Q: The target is an Smr domain-containing protein from Rhodospirillales: MTPAKPAAPAPLAPGLASGIDQRTLIRLKRGQVRPETQIDLHRLTQPEAHAALAGFLTSAQRGGRRCVLVITGKGYGSEGAIGVLRRNVPRWLNESPNRERVLAFAYATPLDGGEGALYVLLRRIR

The starting design is a 71-residue minibinder: QYDYPLFRIGNKILFPFRRRGSSRPTWVAVELKDPDAAVRELERRYGRERLRRMSPEELYRAVSELAREER

Where do they meet?

A: The binder's first two strands lie against a target helix bearing E48, A51, A52, G55 and F56, while its third pairs with the target strand at Q38. All structures and binding changes here are computed, and none has been confirmed by measurement.

Q: The first variant changes binder Q to D at position 1, K to R at 12 and L to F at 14. Q1 has no lasting target contact. On the second strand, K12 touches target L44 and forms a salt bridge with E48, while L14 grazes target I39 and A52. Is binding increased, decreased or unchanged?

A: Predicted to be increased, so this becomes the parent, the design that later mutations build on. R12 keeps the salt bridge, and F14 rests against target I39, L44 and A52. The ring probably fills that hydrophobic patch better, though no single mutation can take the credit.

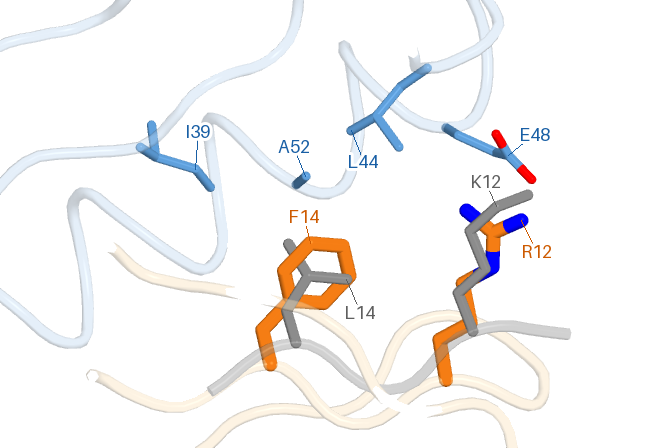
Binder L to F at 14 and K to R at 12, old side chains gray and new orange, with target I39, L44, E48 and A52 in blue. Here and below, any dashes link polar atoms that lie close in one sampled model; the description keeps to bonds found in a majority of the models.

Q: Binder F7, on the first strand, lies against target A52, G55 and F56. With F to V at position 7, is binding up, down or flat?

A: Far down in the prediction, with no reliable placement of the binder. Valine may be too short to cover that helix surface.

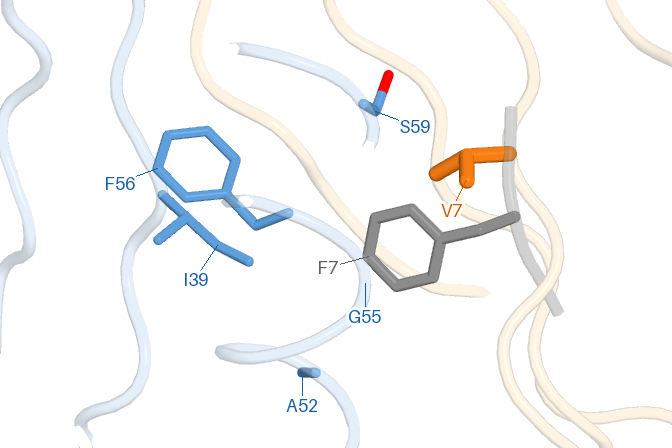
Binder F to V at 7, with target A52, G55 and F56.

Q: With F to M at position 7, facing the same three residues, does the variant retain less affinity than the parent, more or the same?

A: Much less, as modelled. M7 reaches only target G55, suggesting that a flexible chain cannot replace the broad ring.

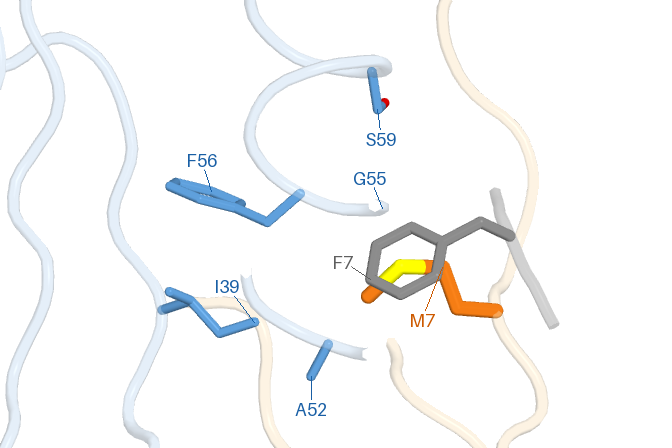
Binder F to M at 7, beside target A52, G55 and F56.

Q: What is the expected effect of F to Y at position 7, at that same helix contact?

A: It is expected to diminish binding greatly, and no dependable complex emerges. The added hydroxyl may lack room or a hydrogen-bonding partner.

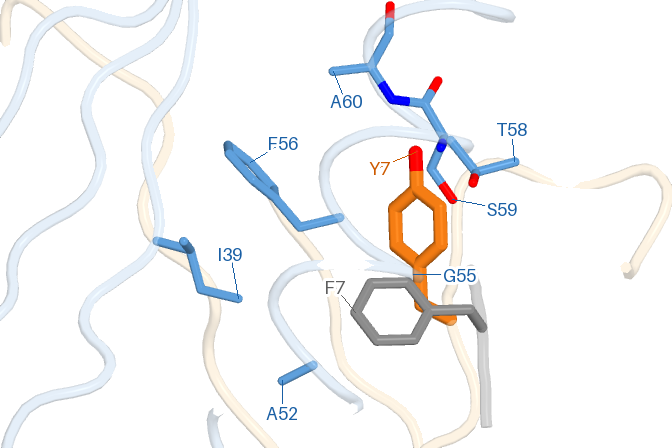
Binder F to Y at 7, overlaid on the parent's pose, with target A52, G55, F56 and S59.

Q: Take F to V at position 14, T to L at 26 and W to H at 27. F14 covers target I39, L44 and A52. On the third strand, T26 hydrogen-bonds to target Q38, while W27 bonds to target T37 and Q38 and touches I39, F56 and S59. Good idea or bad for binding?

A: Bad: predicted binding drops sharply, and the binder's placement is uncertain. Shrinking two aromatic side chains could strip away hydrophobic contact, but the three effects cannot be separated.

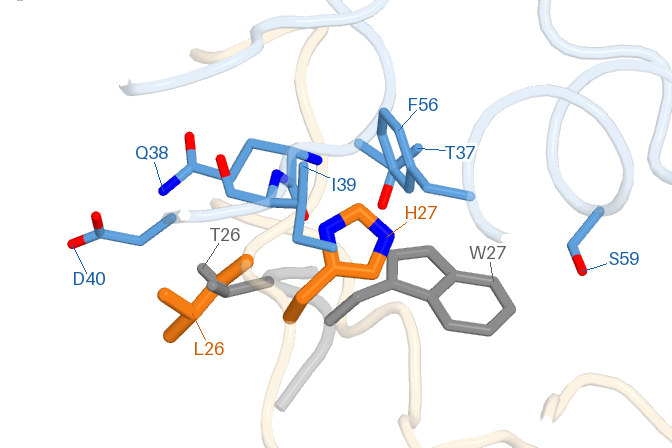
Binder W to H at 27 and T to L at 26, overlaid on the parent's pose, with target T37, Q38, I39 and F56.

Q: How would you classify R to N at position 12, where arginine forms the salt bridge with target E48?

A: Computed binding is greatly decreased, with no trustworthy pose. Asparagine is short and neutral, so losing the charge pair is a likely cause.

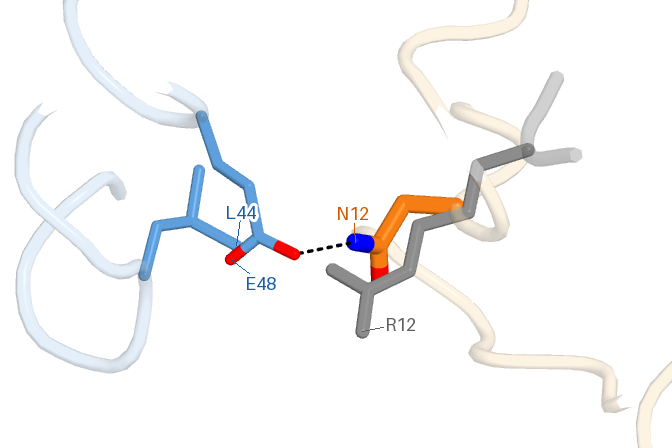
Binder R to N at 12, with target L44 and E48.

Q: F to L at position 7 replaces the ring lying on target A52, G55 and F56. Up, down or flat?

A: Predicted to go far down. Like methionine, leucine keeps only target G55, so hydrophobicity alone seems insufficient.

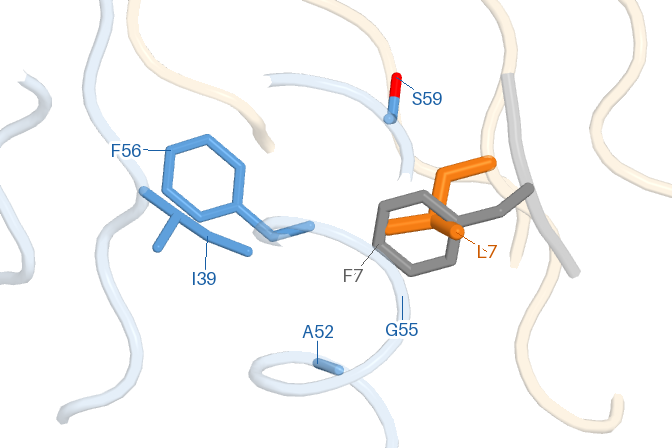
Binder F to L at 7, near target A52, G55 and F56.

Q: And with F to T at position 7, against that same patch, how much of the parent's affinity is retained?

A: Far less is predicted, and the binding arrangement is unresolved. Threonine suits strands, but is probably too small and polar for this surface.

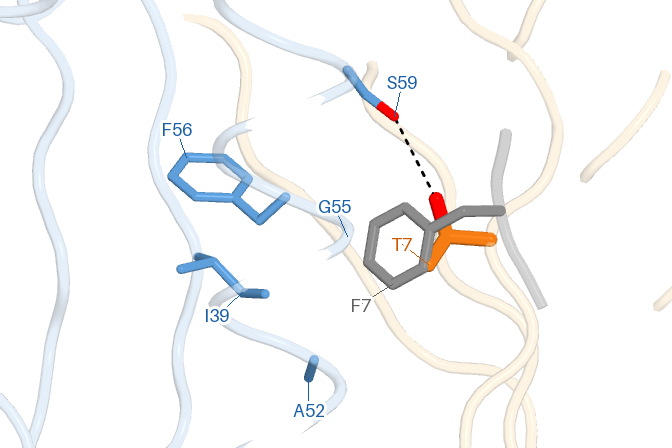
Binder F to T at 7, with target A52, G55 and F56.

Q: Binder L6 sits in a loop and just brushes target S59. What is expected of L to A at position 6?

A: It is expected to diminish binding greatly. A6 makes no persistent target contact, but losing so faint a touch does not explain the size of the drop.

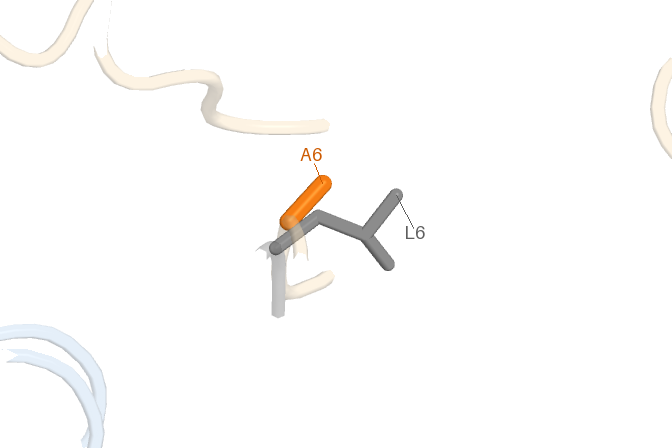
Binder L to A at 6, with no target residue near enough to draw.

Q: Now combine L to V at position 6, F to M at 7 and R to W at 12. The old residues meet target S59 faintly, the patch around G55, and E48, respectively. Good idea or bad?

A: Bad: modelled binding falls steeply, without a convincing pose. M7 is already costly alone and tryptophan cannot form the salt bridge, though each mutation's share is unknown.

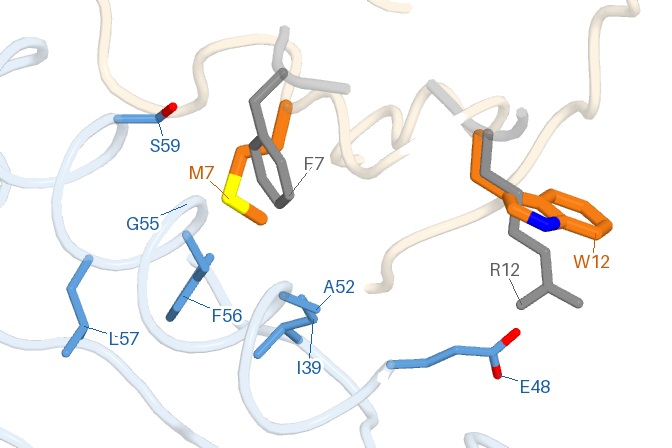
Binder F to M at 7 and R to W at 12, overlaid on the parent's pose, with target E48, A52, G55 and F56.

Q: Binder F15, on the second strand, has no stable contact with the target. Does F to V at position 15 leave binding increased, decreased or unchanged?

A: Increased in the prediction, and this variant becomes the parent. V15 makes no stable contact either, and binder F14 loses its touch on target A52, so the contacts do not explain the gain. Valine's preference for strands might help the binder's own sheet.

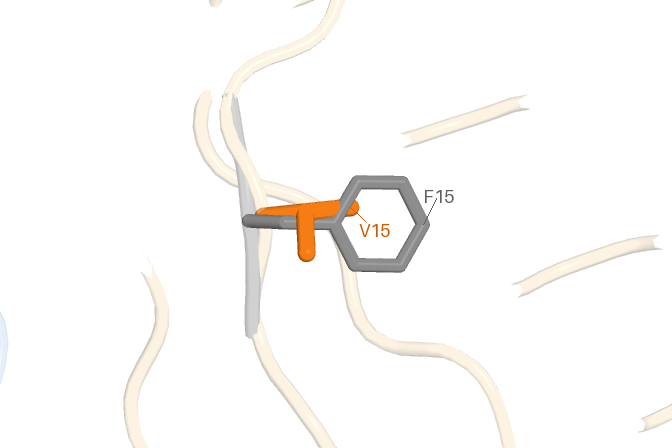
Binder F to V at 15, with no target residue close enough to show.

Q: On the first strand, binder I9 touches target A51 and A52. Up, down or flat for I to V at position 9?

A: Up, as computed, so V9 is carried forward. It touches both alanines, and binder F14 regains target A52. Removing one carbon may let the neighboring side chains settle against the helix.

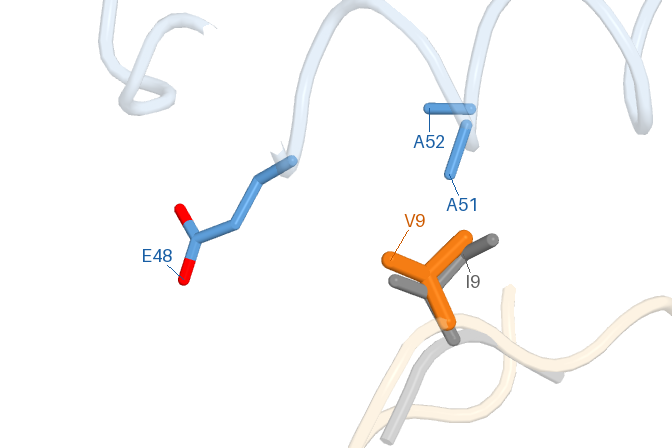
Binder I to V at 9, with target E48, A51 and A52.

Q: In this parent, F7 still covers target A52, G55 and F56. Does F to A at position 7 retain less affinity, more or the same?

A: Much less, by prediction. A7 touches only target G55, presumably because a methyl group cannot span the patch.

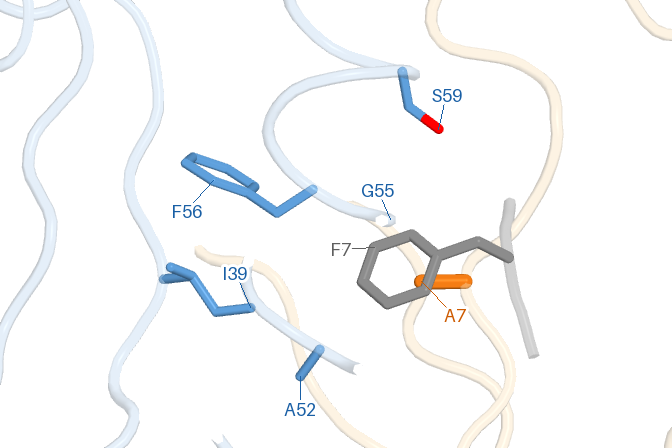
Binder F to A at 7, beside target A52, G55 and F56.

Q: Binder loop residue R24 lies along target P35, E36, T37 and Q38. It hydrogen-bonds to Q38 and forms a salt bridge with target D112, but sits near the target's positive R34. What is expected of R to W at position 24?

A: It is expected to have little or no effect, so the parent keeps R24. W24 preserves the packing and the hydrogen bond. Losing the salt bridge may be offset by relief from charge repulsion.

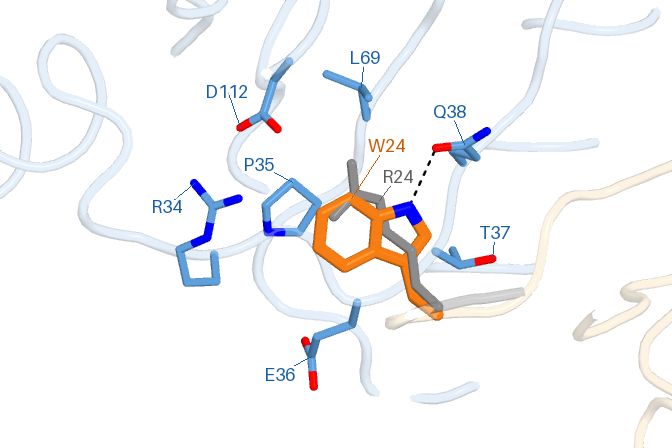
Binder R to W at 24, with target R34 through Q38 and D112.

Q: Consider Y to N at position 2, L to I at 6 and F to L at 14. Loop residue Y2 makes a backbone hydrogen bond to target R62, L6 skims target S59, and F14 meets target I39, L44 and A52. Good idea or bad?

A: Bad: predicted binding drops a long way. N2 and I6 have no lasting target contacts, and L14 keeps only target A52. Binder W27 gains a backbone bond to target D40 but loses packing against T37 and S59. Thinner packing may contribute, though the blame cannot go to one mutation.

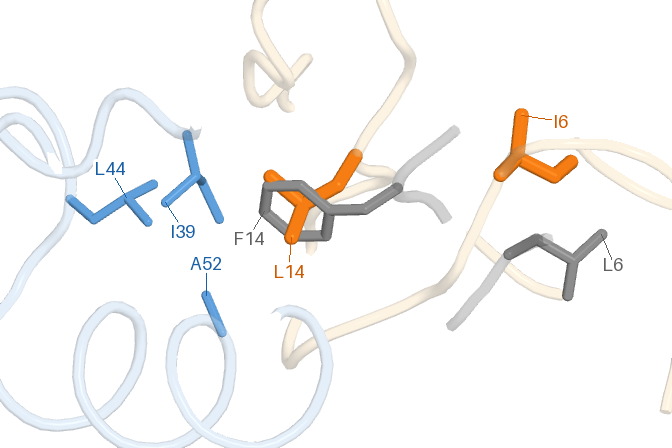
Binder F to L at 14 and L to I at 6, with target I39, L44 and A52.

Q: How would you classify Y to L at position 2 alone, where the parent has that backbone bond to target R62?

A: Predicted binding is decreased. L2 loses the bond, perhaps because tyrosine helps hold the loop in position to make it.

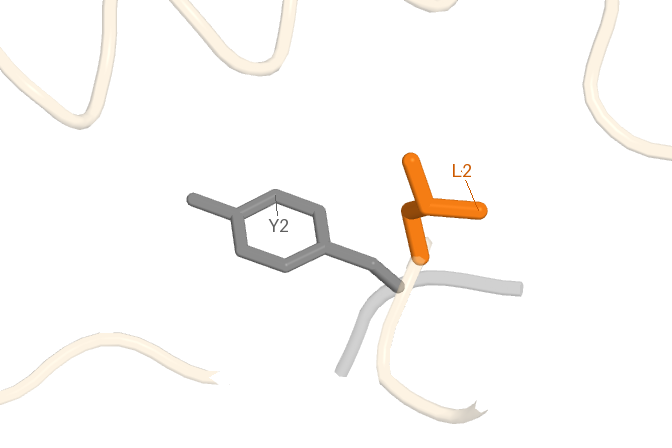
Binder Y to L at 2, with no target residue within drawing range.

Q: Which design is best overall?

A: The one with Q to D at position 1, I to V at 9, K to R at 12, L to F at 14 and F to V at 15. It is predicted to bind far better than the start, with a confidently modelled interface: DYDYPLFRVGNRIFVPFRRRGSSRPTWVAVELKDPDAAVRELERRYGRERLRRMSPEELYRAVSELAREER

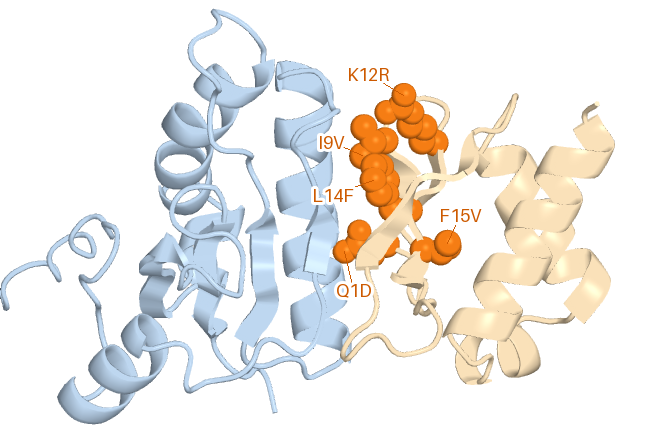
The final complex, with the target pale blue, the binder pale orange and side chains that differ from the start as orange spheres.

Q: What does this target want from a binder?

A: The predictions favor phenylalanine at binder position 7, over target A52, G55 and F56, where glycine's lack of a side chain probably leaves room for a flat ring. Beside it, they favor a compact valine at 9 against the target's alanines, a positive arginine at 12 for target E48, and phenylalanine at 14 over target I39 and L44, although position 14 changes only alongside others.

Along the target's strand, the best model keeps backbone bonds from binder P25 and W27 to target Q38, a hydrogen bond from binder T26, and the large ring of W27 against target I39 and F56. Binder position 24 accepts arginine or tryptophan. Binder Y2, L6 and V15 are also preferred, despite little or no packing against the target.

The predictions argue against smaller, nonaromatic or hydroxyl-bearing replacements at binder position 7, against giving up the charge at 12, and against trimming L6 just because it hardly meets the target.